# Editing a nanobody against an ABM domain protein from Micrococcales

The target is an ABM domain-containing protein from Micrococcales, and the binder is a nanobody. The site spans a helical face, the neighbouring strands and a proline-rich loop. Every structure and binding effect here is computed, with none measured.

Target sequence: MPQPDVTVVRVVPQPGRTEAVLAVMREVVPIIHEEDGNLLYTVNVEANGDIWFVEKWASREHADRHGRESSVIPILVERTTHLMQGPPEIHSLVPVPIGGAKGAL

Starting nanobody: QVQLQESGGGLVQAGGSLRLSCAASERNSNLLAMGWFRQAPGREREFLAQIMADSGKTYYAESVKDRTTISRDNAKNTVYLEMNNLNADDTGIYFCAAILPDAGSPLGYRYYWGQGTQVTVSS

The predicted pose of the binder on its target:
């Protein structure tokens, strides 16, 4: 069985632009949820307006295919990159499940 | 891998104008967008402008949009930033950025950066 891929992404919207980014995500995230191998794709807002994505994919290959082939990628580039203060911060992670369901992502 | 070279920085009088250029090391048909950022001392890097590779559509930060123009010469694989009515707050390092597809990235794209060019606005 291939191991799941966990990725955490932080983006920093320009001042006053957090809701504009969220509006785009409301359109694209449901599409991502229907993609083969997506197990989790969540959107989380910090008090300072920064946005955190927590993603889980069935395998690294499923995550790579999303990056390579997803119809949302051009949409995200055109509609969100100009709303950001800087580049995204990306963390590719190996899950270390500890305990039962509460220790697994 | 794309390499980006900025030029046109230097000392500029307040009220004056700058024109920066950024040449990509080679033509890249997969380019999604190019843009400009700047970084003042002690501050975070700040978005200024972006131009989409396919459509040529342009975007600007609200703080500079009334005095800034981004443009592109596809034949020369070069992007330009023009900014007028400069003041001391415009002092900083100006960075060219290219956005390309990256299947290895969870986002499907990544930024490539130039070395930056210093702009200093004197009073």
């Amino acid at each position: 069985m291939p191991q799941p891929d966990v990725t955490v992404v932080r983006v920093v919207p320009q001042p006053g632009r957090t809701e504009a980014v969220l509006a785009v995500m409301r359109e694209v995230v449901p599409i991502i949820h229907e993609e083969d191998g997506n197990l989790l794709y969540t959107v989380n807002v910090e008090a300072n307006g920064d946005i955190w994505f927590v993603e889980k994919w069935a395998s690294r290959e499923h995550a790579d295919r999303h990056g390579r082939e997803s119809s949302v990628i051009p949409i995200l580039v055109e509609r969100t990159t100009h709303l950001m203060q800087g580049p995204p911060e990306i963390h590719s992670l190996v899950p270390v499940p500890i305990g039962g369901a509460k220790g697994a992502l | 891998q794309v390499q980006l070279q900025e030029s046109g920085g230097g000392l500029v009088q307040a009220g004056g104008s700058l024109r920066l250029s950024c040449a990509a090391s080679e033509r890249n048909s997969n380019l999604l967008a190019m843009g400009w950022f700047r970084q003042a001392p002690g501050r975070e890097r700040e978005f200024l402008a972006q131009i989409m590779a396919d459509s040529g559509k342009t975007y600007y930060a609200e703080s500079v949009k009334d005095r800034t123009t981004i443009s592109r010469d596809n034949a020369k694989n070069t992007v330009y930033l023009e900014m007028n009515n400069l003041n001391a707050d415009d002092t900083g390092i100006y960075f060219c950025a290219a956005i390309l597809p990256d299947a290895g990235s969870p986002l499907g794209y990544r930024y490539y950066w130039g070395q930056g060019t210093q702009v200093t606005v004197s009073s």

Numbering runs sequentially along each chain, without an antibody scheme. Edits are always to the nanobody, and each variant is compared with the working design, the best so far.

## Leucine in place of Tyr59

Tyr59, in CDR2, packs against the target's His82. In the leucine variant, the predicted interaction is greatly weakened, and the starting design stays.

No reliable pose emerges, so there are no new contacts to inspect. Leucine may lack the reach and flat face that suit a histidine neighbour.

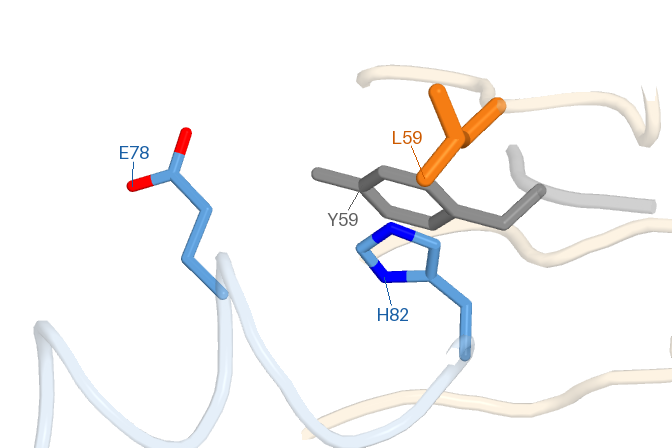
Leucine in place of Tyr59 near target Glu78 and His82, with the old side chain gray, the new one orange and target residues blue. Here and below, any dashes link polar atoms that lie close in one sampled model; the text follows the consensus of the predictions, so the two can differ.

## Phenylalanine in place of Tyr109

Tyr109, in CDR3, lies against the target's Val77 and Thr81. Removing its hydroxyl boosts predicted affinity, and this becomes the working design.

Phenylalanine keeps both contacts, although the binder's Met52 leaves Val77. A plain ring probably suits this largely nonpolar patch, where a hydroxyl would be costly to bury without a partner.

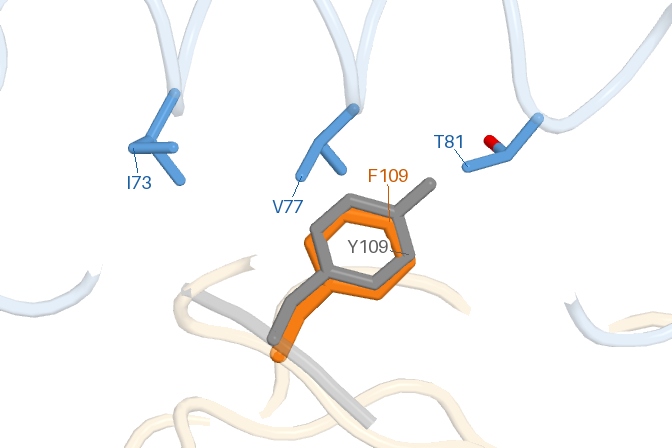
Phenylalanine in place of Tyr109, with target Ile73, Val77 and Thr81.

## Arginine in place of Met52, lysine in place of Tyr59

In the working design, Met52 rests on the target's Glu78, while Tyr59 hydrogen-bonds to Glu78 and packs on His82. With both edits in place, predicted binding falls sharply, and neither is kept.

The complex has no dependable pose. Positive charges near a glutamate evidently do not guarantee a fit, though the damage cannot be assigned to either edit.

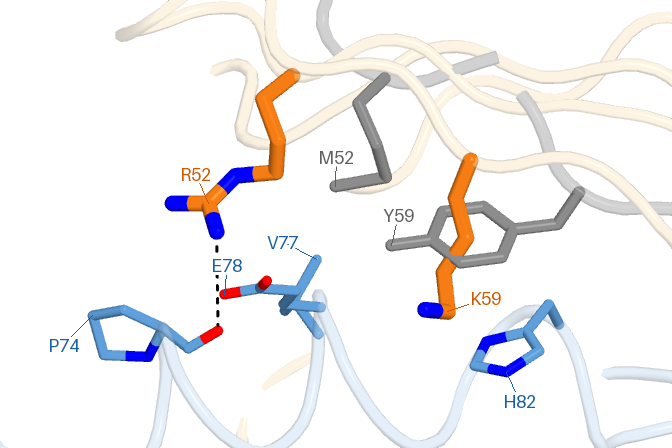
Arginine in place of Met52 and lysine in place of Tyr59, with target Pro74, Val77, Glu78 and His82.

## Arginine in place of Lys57

Lys57, in CDR2, only grazes the target's Glu78. When arginine is introduced, modelled binding is weakened, and the lysine stays.

Yet arginine forms a salt bridge with Glu78, and the binder's Ile99 gains contact with Val77. These contacts do not explain the loss.

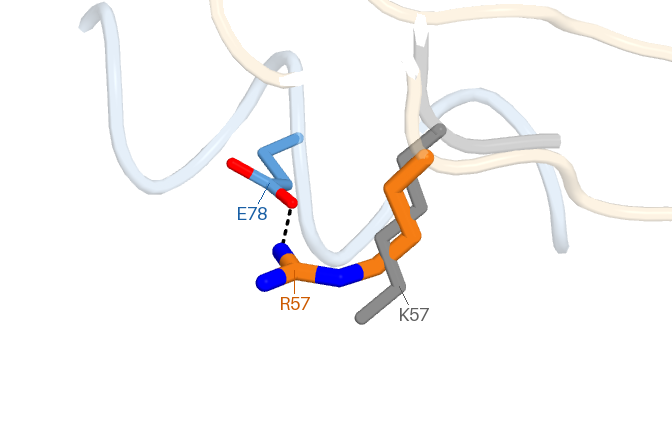
Arginine in place of Lys57, with target Glu78.

## Asparagine in place of Tyr111

Tyr111, in CDR3, covers the target's Pro87 and Pro88. Against the working design, the asparagine variant is predicted to be far worse and is dropped.

Asparagine just brushes Pro87, and the binder's Gln50 trades its hydrogen bond to Thr81 for one to the Val77 backbone. Prolines stack well against aromatic rings, and a small amide probably cannot replace that surface.

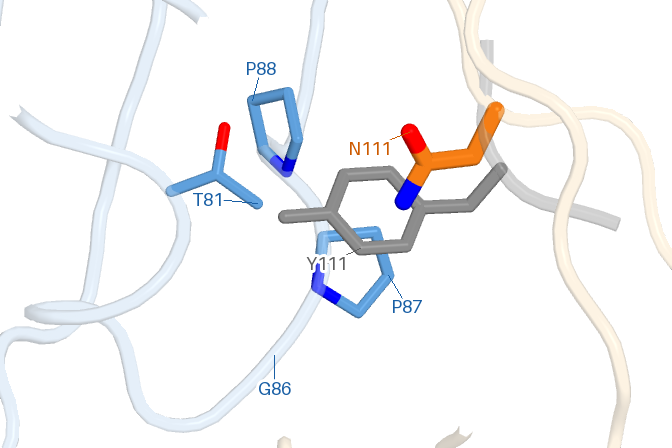
Asparagine in place of Tyr111, with target Thr81, Gly86, Pro87 and Pro88.

## Leucine in place of Gln50, histidine in place of Gly104

Gln50, in CDR2, hydrogen-bonds to the target's Thr81 and packs on His82; Gly104, in CDR3, hardly reaches Asp64. In this double variant, the computed interaction is much weaker, so both edits are discarded.

Histidine gains a hydrogen bond to Asp64. Leucine still touches Thr81 but cannot hydrogen-bond to it, and the binder's Phe109 leaves that threonine. Either edit could be responsible.

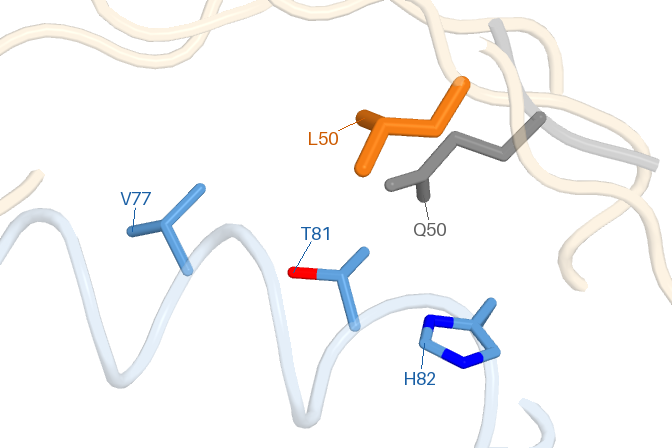
Leucine in place of Gln50, with target Val77, Thr81 and His82.

## Leucine in place of Tyr59, with Phe109 present

This edit now removes a tyrosine that both hydrogen-bonds to the target's Glu78 and packs on His82. It severely compromises predicted affinity and is not kept.

Again there is no trustworthy pose. The same result in both backgrounds suggests that hydrophobicity alone cannot substitute for the ring and its hydroxyl.

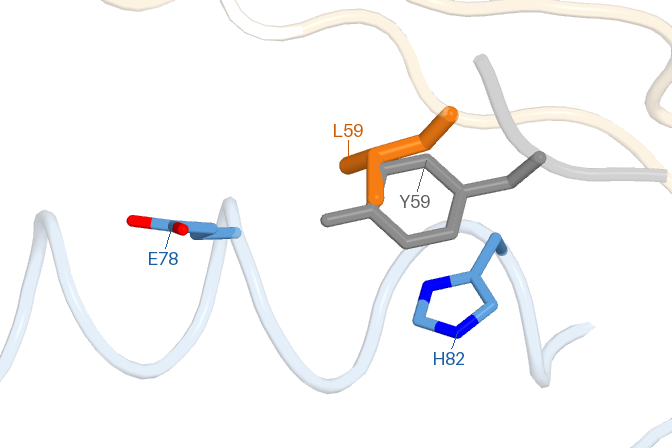
Leucine in place of Tyr59, with target Glu78 and His82.

## Valine in place of Leu100

Leu100, in CDR3, makes no lasting contact with the target. With valine in place, predicted binding rises, and the edit joins the working design.

Valine makes no lasting contact either, so the interface offers no explanation. Its branching close to the backbone might help shape CDR3, but that is conjecture.

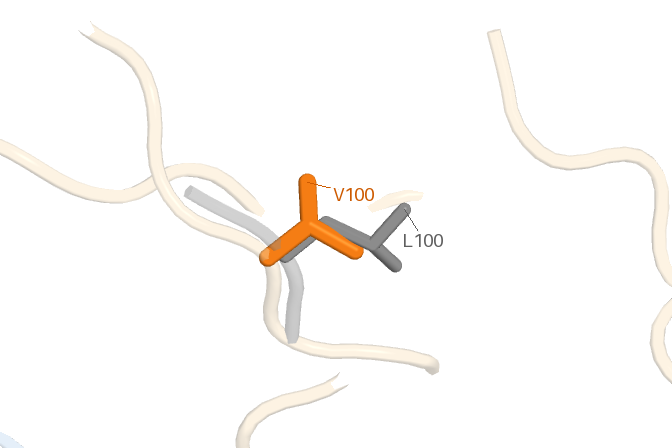
Valine in place of Leu100, with no target residue close enough to draw.

## Serine in place of Gln50

Gln50 still hydrogen-bonds to the target's Thr81 and leans on His82. When serine is introduced, modelled binding is greatly weakened, and glutamine stays.

Serine has no steady target contact, and the binder's Phe109 loses Thr81, as it did in the Leu50 variant. The position seems to need both length and polarity: serine is too short, and leucine has no polar tip.

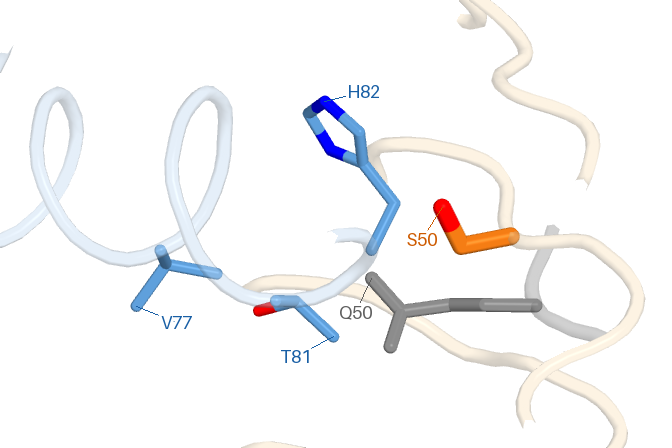
Serine in place of Gln50, with target Val77, Thr81 and His82.

## Valine in place of Leu32

Leu32, in CDR1, packs against the target's Val77. The valine variant is predicted to bind far worse than the working design and is set aside.

Valine still touches Val77, but the binder's Gln50 loses His82 and its Pro106 loses Ala63, while Ile99 gains Val77 and Pro106 gains Thr7. The shorter side chain may make the nanobody settle differently, although the contacts hardly account for so large a loss.

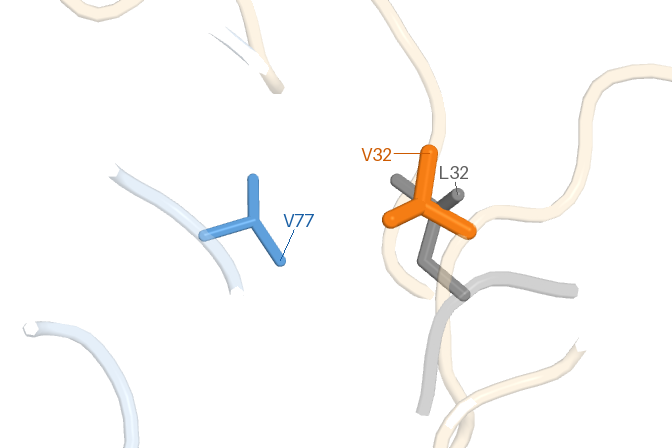
Valine in place of Leu32, with target Val77.

## Arginine in place of Lys57, tryptophan in place of Tyr111

Lys57 has no steady partner at this point, and Tyr111 sits on the target's Pro87 and Pro88. In the variant with both edits, the predicted interaction is strengthened, and both are carried forward.

Arginine packs on Glu78 and forms a salt bridge with it. Tryptophan gives up Pro88 but spans Thr81, Gly86 and Pro87. In the framework, Glu44 meets the target's Gln85, and the backbones of Arg45 and Phe47 hydrogen-bond to its Gln14.

The larger ring plausibly bridges helix and loop. Arginine alone was unfavorable in an earlier background, which points toward tryptophan, but this variant cannot divide the credit.

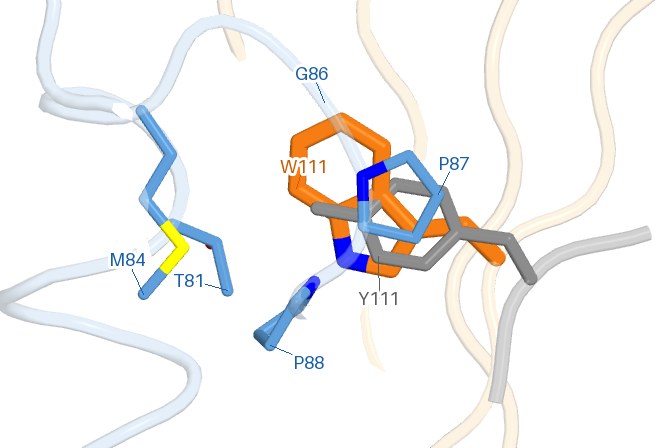
Tryptophan in place of Tyr111, with target Thr81, Met84, Gly86, Pro87 and Pro88.

## Arginine in place of Tyr59

Tyr59 now packs on the target's Glu78 and His82 and hydrogen-bonds to Glu78. The arginine edit compromises predicted affinity, so tyrosine stays.

Arginine keeps the His82 contact and hydrogen-bonds to the Glu78 backbone, without a salt bridge. Its flat guanidinium group may partly mimic a ring, which could be why a pose survives here and not in the leucine or lysine variants.

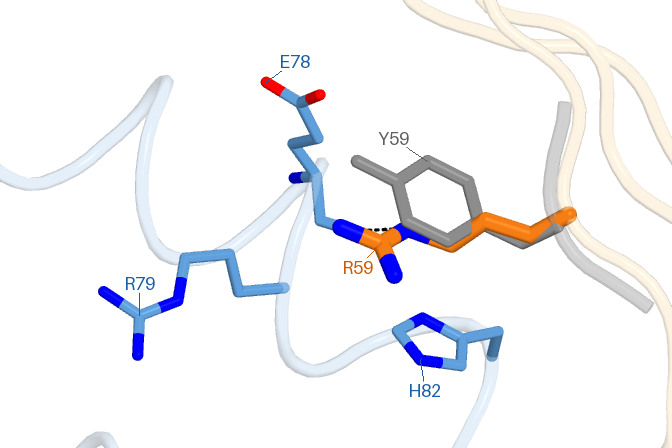
Arginine in place of Tyr59, with target Glu78, Arg79 and His82.

## Phenylalanine in place of Trp111

Trp111 lies across the target's Thr81, Gly86 and Pro87. With phenylalanine in place, computed binding falls, and tryptophan is retained.

Phenylalanine touches the same residues, but the binder's Trp113 loses Gly86. This isolates a contribution from tryptophan, probably its broader surface, in keeping with the large loss for asparagine.

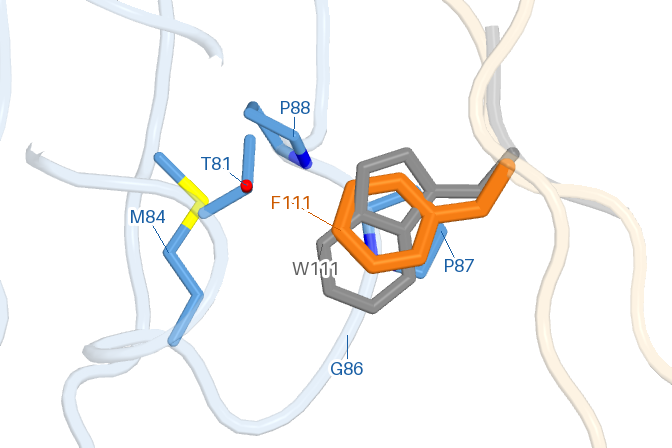
Phenylalanine in place of Trp111, with target Thr81, Met84, Gly86, Pro87 and Pro88.

## Threonine in place of Ser105

Ser105, in CDR3, only skims the target's Asp64, Gly67 and Ile90. When threonine is introduced, predicted binding is essentially unchanged, and the working design keeps serine.

Threonine likewise skims Asp64 and Gly67. The position appears too peripheral for an extra methyl group to matter.

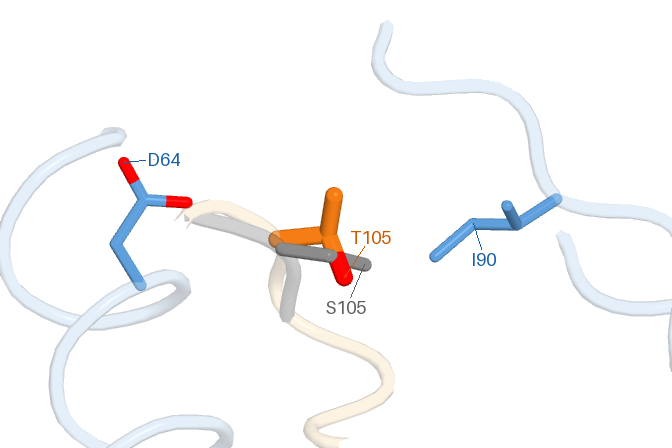
Threonine in place of Ser105, with target Asp64 and Ile90.

## Lysine in place of Arg57, tyrosine in place of Pro106

Arg57 holds its salt bridge to the target's Glu78, and Pro106, in CDR3, packs on Ala63 and Ile90. This pair of edits is predicted to be far worse than the working design, and neither is adopted.

Tyrosine keeps proline's partners, adds Thr7 and hydrogen-bonds to Glu55 and Trp57 of the target. However, lysine scarcely reaches Glu78, and the framework loses its backbone hydrogen bonds to Gln14. Extra contacts at one end may cost the fit at the other, though the edits' effects cannot be separated.

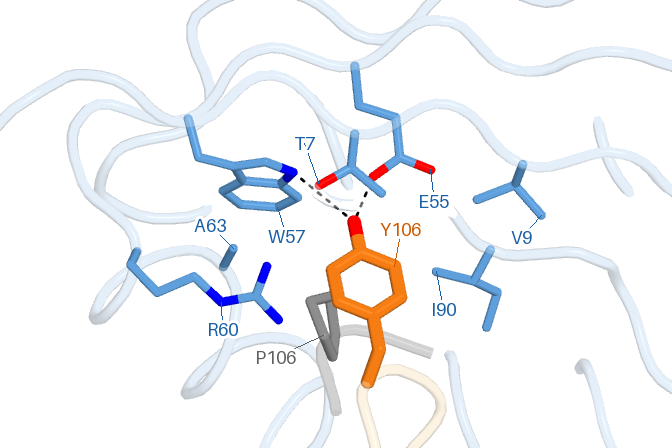
Tyrosine in place of Pro106, with target Thr7, Val9, Glu55, Trp57, Arg60, Ala63 and Ile90.

## Leucine in place of Phe109, phenylalanine in place of Trp111

Phe109 contacts the target's Val77, Thr81 and Pro88, while Trp111 covers Thr81, Gly86 and Pro87. In the double variant, the modelled interaction is greatly weakened, and both edits are dropped.

The pose shifts. Leucine keeps only Val77, neither position reaches Thr81, and CDR3 loses Ala63, Arg68 and Ile90. Phe111 alone cost less, so leucine probably adds to the damage by removing a ring between helix and loop.

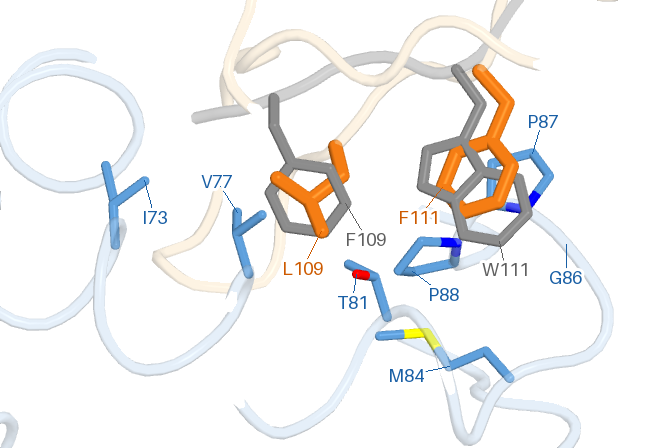
Leucine in place of Phe109 and phenylalanine in place of Trp111, with target Ile73, Val77, Thr81, Met84, Gly86, Pro87 and Pro88.

## The final design

The best design overall carries arginine in place of Lys57, valine in place of Leu100, phenylalanine in place of Tyr109 and tryptophan in place of Tyr111. It is predicted to bind far better than the start, with a confidently modelled interface.

Final nanobody: QVQLQESGGGLVQAGGSLRLSCAASERNSNLLAMGWFRQAPGREREFLAQIMADSGRTYYAESVKDRTTISRDNAKNTVYLEMNNLNADDTGIYFCAAIVPDAGSPLGFRWYWGQGTQVTVSS

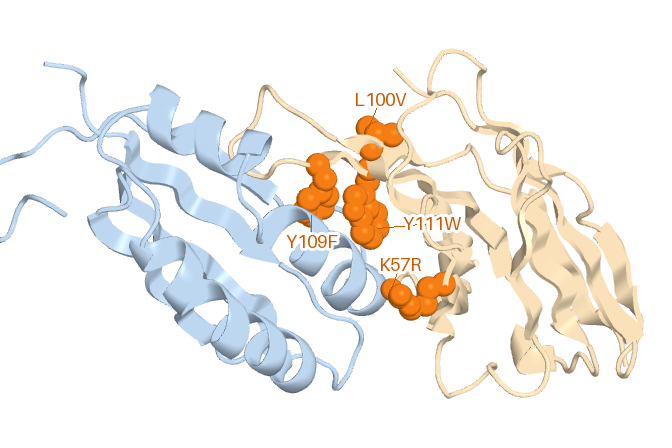
The whole final complex, with the target pale blue, the binder pale orange and side chains that differ from the start as orange spheres.

## What this target wants

The predictions favor broad aromatic cover from the target's Val77 and Thr81 to its Gly86–Pro88 loop, supplied by the binder's Phe109 and Trp111, with Leu32 also against Val77. Along the helix, they favor Gln50, long and polar enough to hydrogen-bond to Thr81, and Tyr59, offering a ring to His82 and a hydroxyl to Glu78.

The binder's Arg57 pairs with Glu78 but is supported only alongside Trp111. Valine is preferred at binder position 100 despite no steady contact, and position 105 accepts serine or threonine.

The predictions argue against shrinking binder residues 32, 50 or 111, or giving up the rings at 59 and 109. They also warn against judging an edit by a new salt bridge or hydrogen bond, since several variants gain one and still fare worse.